Engineer: The starting design is a 64-residue minibinder against a xylose isomerase-like TIM barrel domain-containing protein from Actinomycetes.

Target: MRLLRRHATPEAVRTRPITLAPLTVLELGPPELVACAAEAGYDGVGLRLIRATEQEPVRPTLGQTPTIRETRRRLDATGLFVLDVEVLRLRPDTRVREEFGAVLETAAYLGAGQALVTGNDPDHSRLADNLAELAEFAAQFGVRANLEPMPWTDVRDLAEATSILRACHAGSVGVLVDALHYDRTATTPDDLQALPADWINYVQICDGLSPRPTSVDELRFQGRNARLLPGEGCIDLVDMLQALPGVPVSIEAPVQWRAPAGVRARAALRAARQVVGRADADRVTLSA

Starting binder: GNIDVSDYTPDELFDMLKYRHPEMPFDDIDIIVSYGYTLDNPTDDQIDLLVAMRQRVIKHRQAQ

How does it sit?

Analyst: Every structure and binding verdict here is computed, not measured. The binder leans mainly on helix 3. Its D44 forms salt bridges with target R266 and R270, and its D48 with R270. Binder I47 and V51 rest on that same target helix, as does P42 from the preceding loop. Further along, binder R54, Q55, I58 and Q62 meet target loops around E232, L228 and L209, while V33, L50 and R54 lie against target W257.

Engineer: The first step is A52D in helix 3, where the alanine has no stable target contact. I say it impairs recognition. True?

Analyst: Not true; predicted recognition improves greatly, and A52D enters the working design. The aspartate has no stable contact either, and binder V33 leaves target W257. The contacts don't explain the gain.

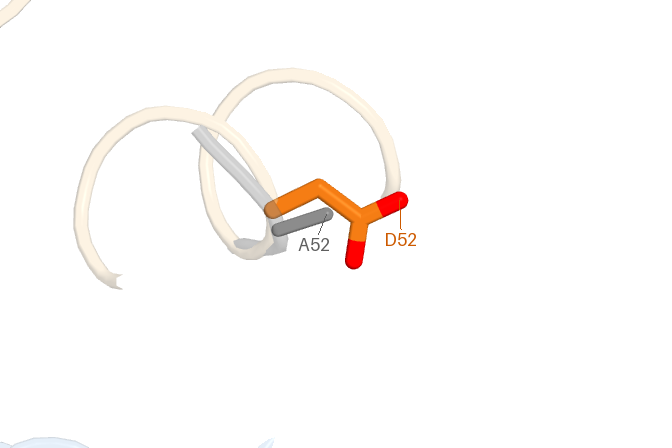
Binder substitution A52D, old side chain gray and new orange; target residues, blue in close-ups, are too distant to appear. In every panel, a dashed line is a polar contact in that particular model; the text follows the consensus of the predictions, so the two can differ.

Engineer: Binder D30, in helix 2, also lacks a steady partner on the target. Can D30G be regarded as beneficial?

Analyst: No, it is predicted to be highly detrimental. Glycine makes no lasting contact, and its flexibility may destabilize the helix.

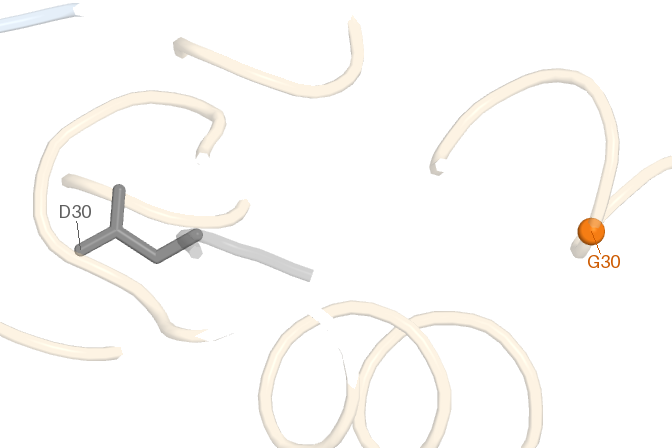
D30G, with the old binder laid onto the new pose and no target residue near enough to draw.

Engineer: Binder P42 rests on target V263, and its backbone hydrogen-bonds to R266. Does P42Q strengthen or weaken the complex?

Analyst: It weakens the modelled complex sharply. The variant cannot be placed reliably, so its contacts are unknown. Polar glutamine may be a poor neighbor for the valine.

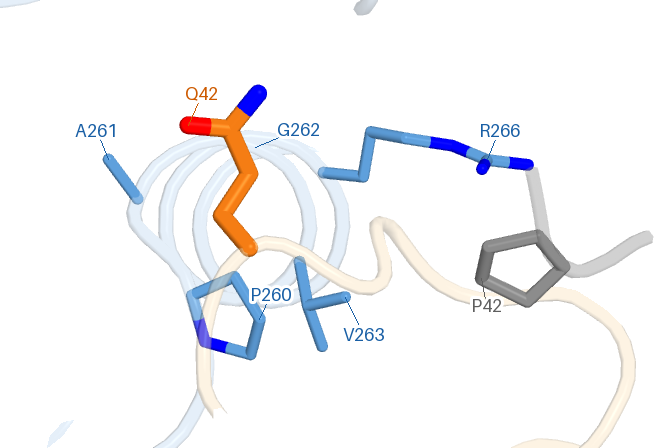
P42Q laid onto the earlier pose, with target P260, V263 and R266.

Engineer: Binder Q55, in helix 3, lies against target E232. True or false: Q55R binds less tightly than the working design.

Analyst: True, it is predicted to bind less tightly. Arginine still touches E232 and adds a hydrogen bond to target Q274, but binder V51 loses target A271. That packing may be worth more than the new bond.

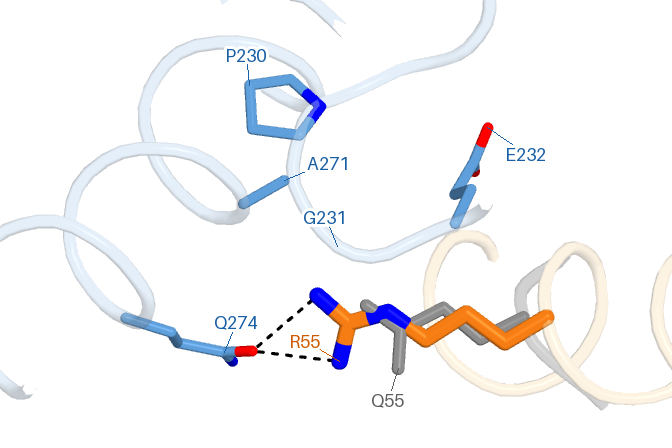
Q55R with target G231, E232, A271 and Q274.

Engineer: Binder D44 pairs with target R266 and R270. Is the design a worse binder after D44A?

Analyst: Yes, its computed binding is far worse. Alanine holds neither arginine, and binder I47 slips off target A267. The negative charge probably anchors this end of helix 3 to a positive patch.

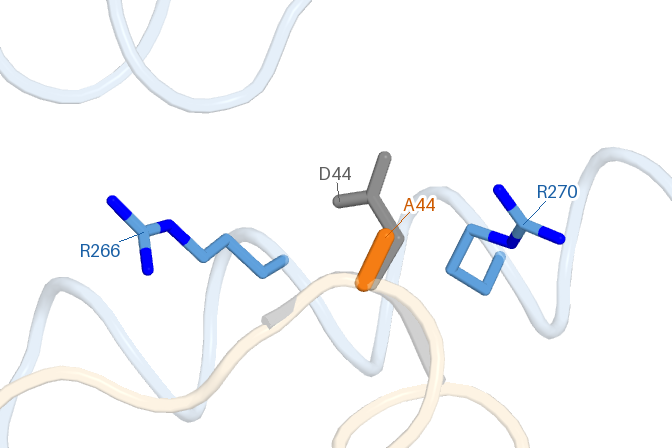
D44A with target R266 and R270.

Engineer: One turn along, binder D48 has a salt bridge to target R270. Can you tell me whether D48Q damages the interface?

Analyst: Yes, predicted binding suffers badly. Glutamine touches R270 and hydrogen-bonds to it, while binder D44 loses its packing against that arginine. A neutral hydrogen bond seems a poor replacement for the charge pair.

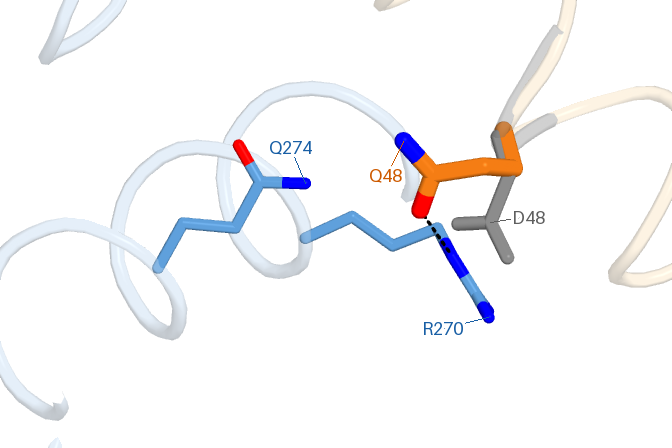
D48Q with target R270 and Q274.

Engineer: This step combines I29L and Q55R. Binder I29, in helix 2, has no regular target contact, and Q55 touches target E232. The pair would impair recognition. True?

Analyst: True, recognition is expected to be impaired. L29 finds no partner. R55 bonds to target Q274 but leaves E232, and binder V51 again loses A271. This resembles Q55R alone, with no sign of rescue by the leucine.

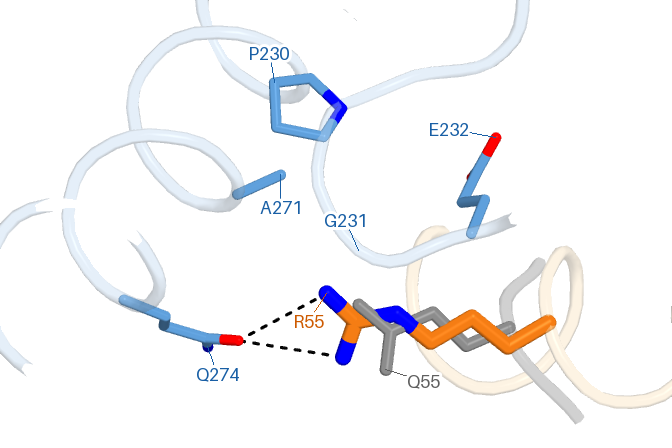
Q55R in the I29L variant, with target G231, E232, A271 and Q274.

Engineer: Binder Y35, in helix 2, grazes target R258, and Q55 still meets E232. Can Y35R with Q55V be considered beneficial?

Analyst: No, the pair is detrimental in the prediction. R35 has no steady contact, V55 keeps target E232, and binder V51 loses A271 once more. Valine's low helix propensity or charge repulsion near target R258 could be responsible, but neither substitution is isolated.

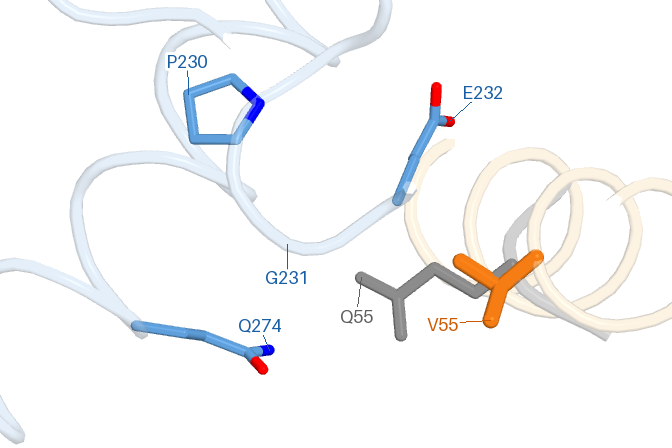
Q55V with target P230, G231, E232 and Q274.

Engineer: P42W with Q55K replaces the proline on target V263 and R266 and the glutamine on E232. Does that strengthen or weaken the complex?

Analyst: It greatly weakens the predicted complex, although contacts are added. W42 keeps the proline's partners, K55 adds target G231 and a hydrogen bond to Q274, and binder Y37 gains target A259 and V263. The contacts don't account for the loss.

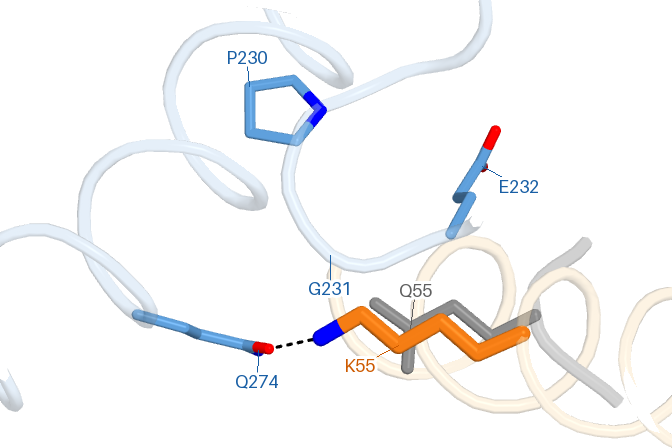
Q55K with target P230, G231, E232 and Q274.

Engineer: P42H with Q55R replaces the same two residues, with the same partners. True or false: this variant binds less tightly.

Analyst: True, predicted binding is much weaker, and there is no trustworthy pose to read. Q55R alone costs less, which suggests that histidine adds to the harm.

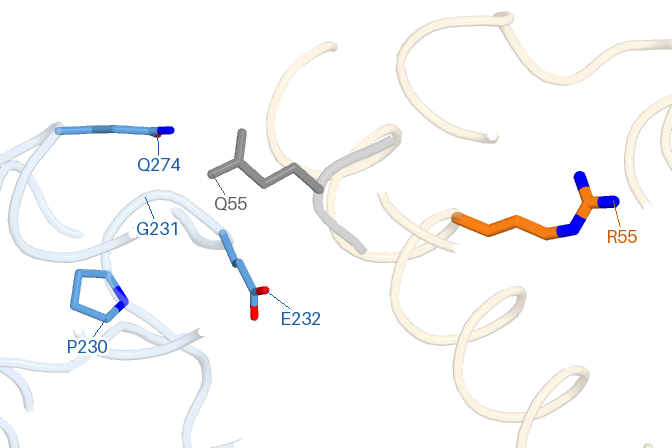
Q55R in the P42H variant, laid onto the earlier pose, with target G231, E232 and Q274.

Engineer: Next come G36L and D40E. Binder G36, in helix 2, brushes target W257 and A259, while D40, in the loop, has no stable contact. Is this a worse binder?

Analyst: No, it is predicted to bind far better, and both substitutions join A52D in the working design. L36 has no steady contact, and E40 only skims target P260 and V263. However, binder Y37 now rests on V263 and T38 on target R258, although R54 loses its salt bridge to target E232. Replacing glycine may steady helix 2, or the longer glutamate may help seat the loop, but neither can take the credit alone.

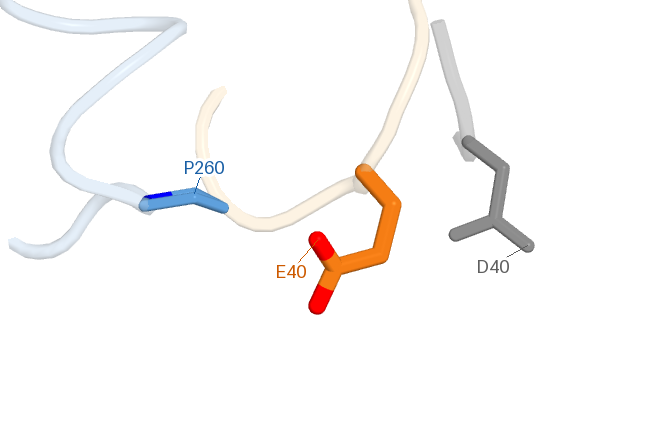
D40E with target P260.

Engineer: In this design, binder P42 still contacts target V263 and R266. Does P42L damage the interface?

Analyst: No, predicted binding holds about level, and the working design keeps proline. Leucine preserves the V263 packing and the backbone bond to R266, and binder E40 settles against target P260. A moderately sized hydrophobic residue may be enough here, though the background differs from the earlier steps at this position.

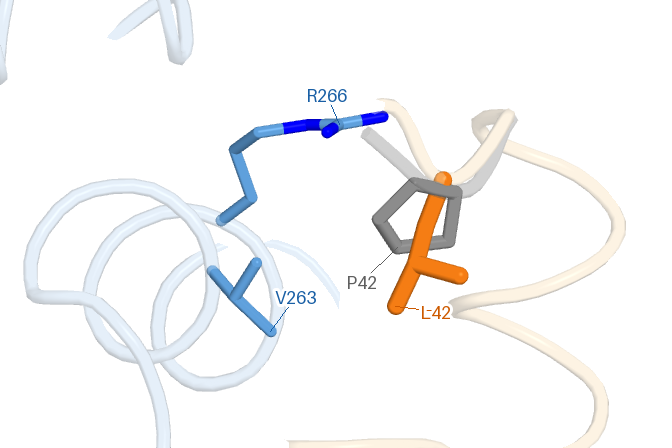
P42L with target V263 and R266.

Engineer: Binder Q55 now touches target G231 and E232. On this background, Q55R would impair recognition. True?

Analyst: Not true; computed recognition stays about steady, and glutamine remains. Arginine leaves target E232, lies against G231, and hydrogen-bonds to the G231 backbone and Q274. Binder V51 keeps target A271 this time, which may be why the penalty disappears.

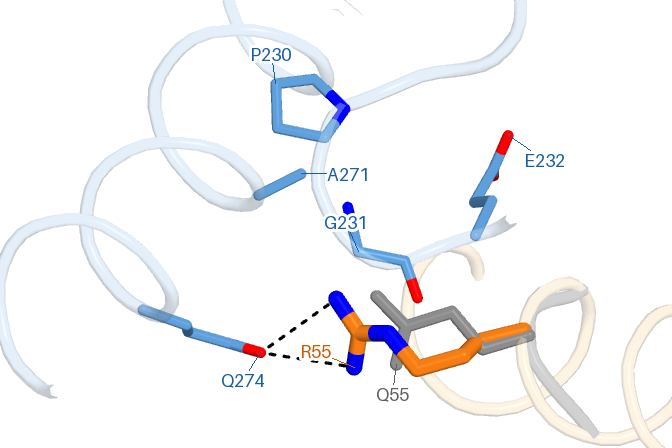
Q55R with target P230, G231, E232, A271 and Q274.

Engineer: In helix 3, binder R54 lies against target E232 and W257, while Q62 touches L209 and bonds to the S210 backbone. Can R54W with Q62M be regarded as beneficial?

Analyst: No, it is predicted to be severely detrimental, and no dependable pose emerges. Tryptophan may crowd the site and removes a positive charge near E232, while methionine cannot reproduce glutamine's hydrogen bonding. Either or both could be at fault.

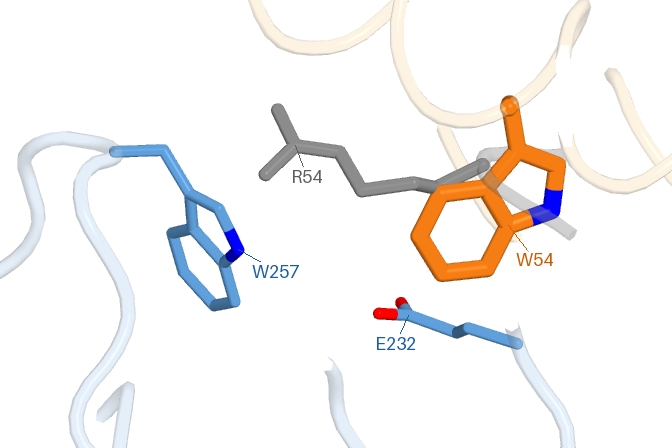
R54W laid onto the earlier pose, with target E232 and W257.

Engineer: Which design is best overall?

Analyst: The one carrying G36L, D40E and A52D. Its predicted binding is far better than the starting design's, and its interface is confidently modelled.

Final binder: GNIDVSDYTPDELFDMLKYRHPEMPFDDIDIIVSYLYTLENPTDDQIDLLVDMRQRVIKHRQAQ

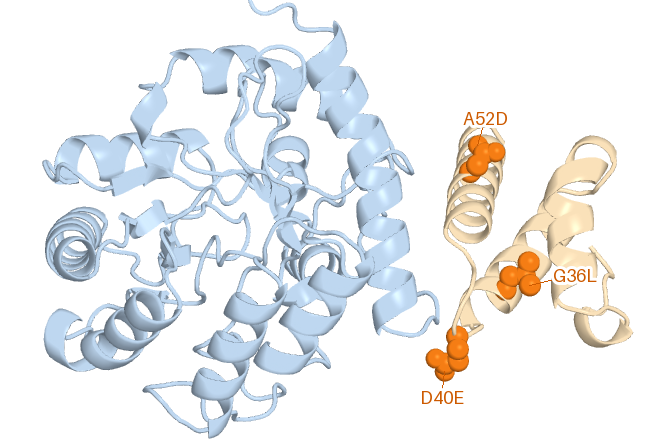
The final complex, target pale blue and binder pale orange, with the side chains from G36L, D40E and A52D as orange spheres.

Engineer: What does this target want from a binder?

Analyst: The predictions favor acidic side chains at binder positions 44 and 48, facing target R266 and R270. Beside them, the best design has hydrophobic I47 and V51 on the target helix, and Y37 against target W257, V263 and A267, though those binder positions go untested. Position 42 suits proline, with leucine tolerated in the final background. Toward the target loops, the design keeps long polar residues at 54, 55 and 62, with hydrophobic I58 between them.

The predictions also favor D52 and the L36 and E40 pair, despite their having little or no direct contact. They argue against neutralizing either acidic anchor, glycine at 30, glutamine at 42, and replacing R54 and Q62 together with hydrophobic residues. Histidine and tryptophan at 42 are suspect, though seen only in combinations. At 55, extra hydrogen bonds bring no predicted gain, and variants that separate binder V51 from target A271 are best avoided.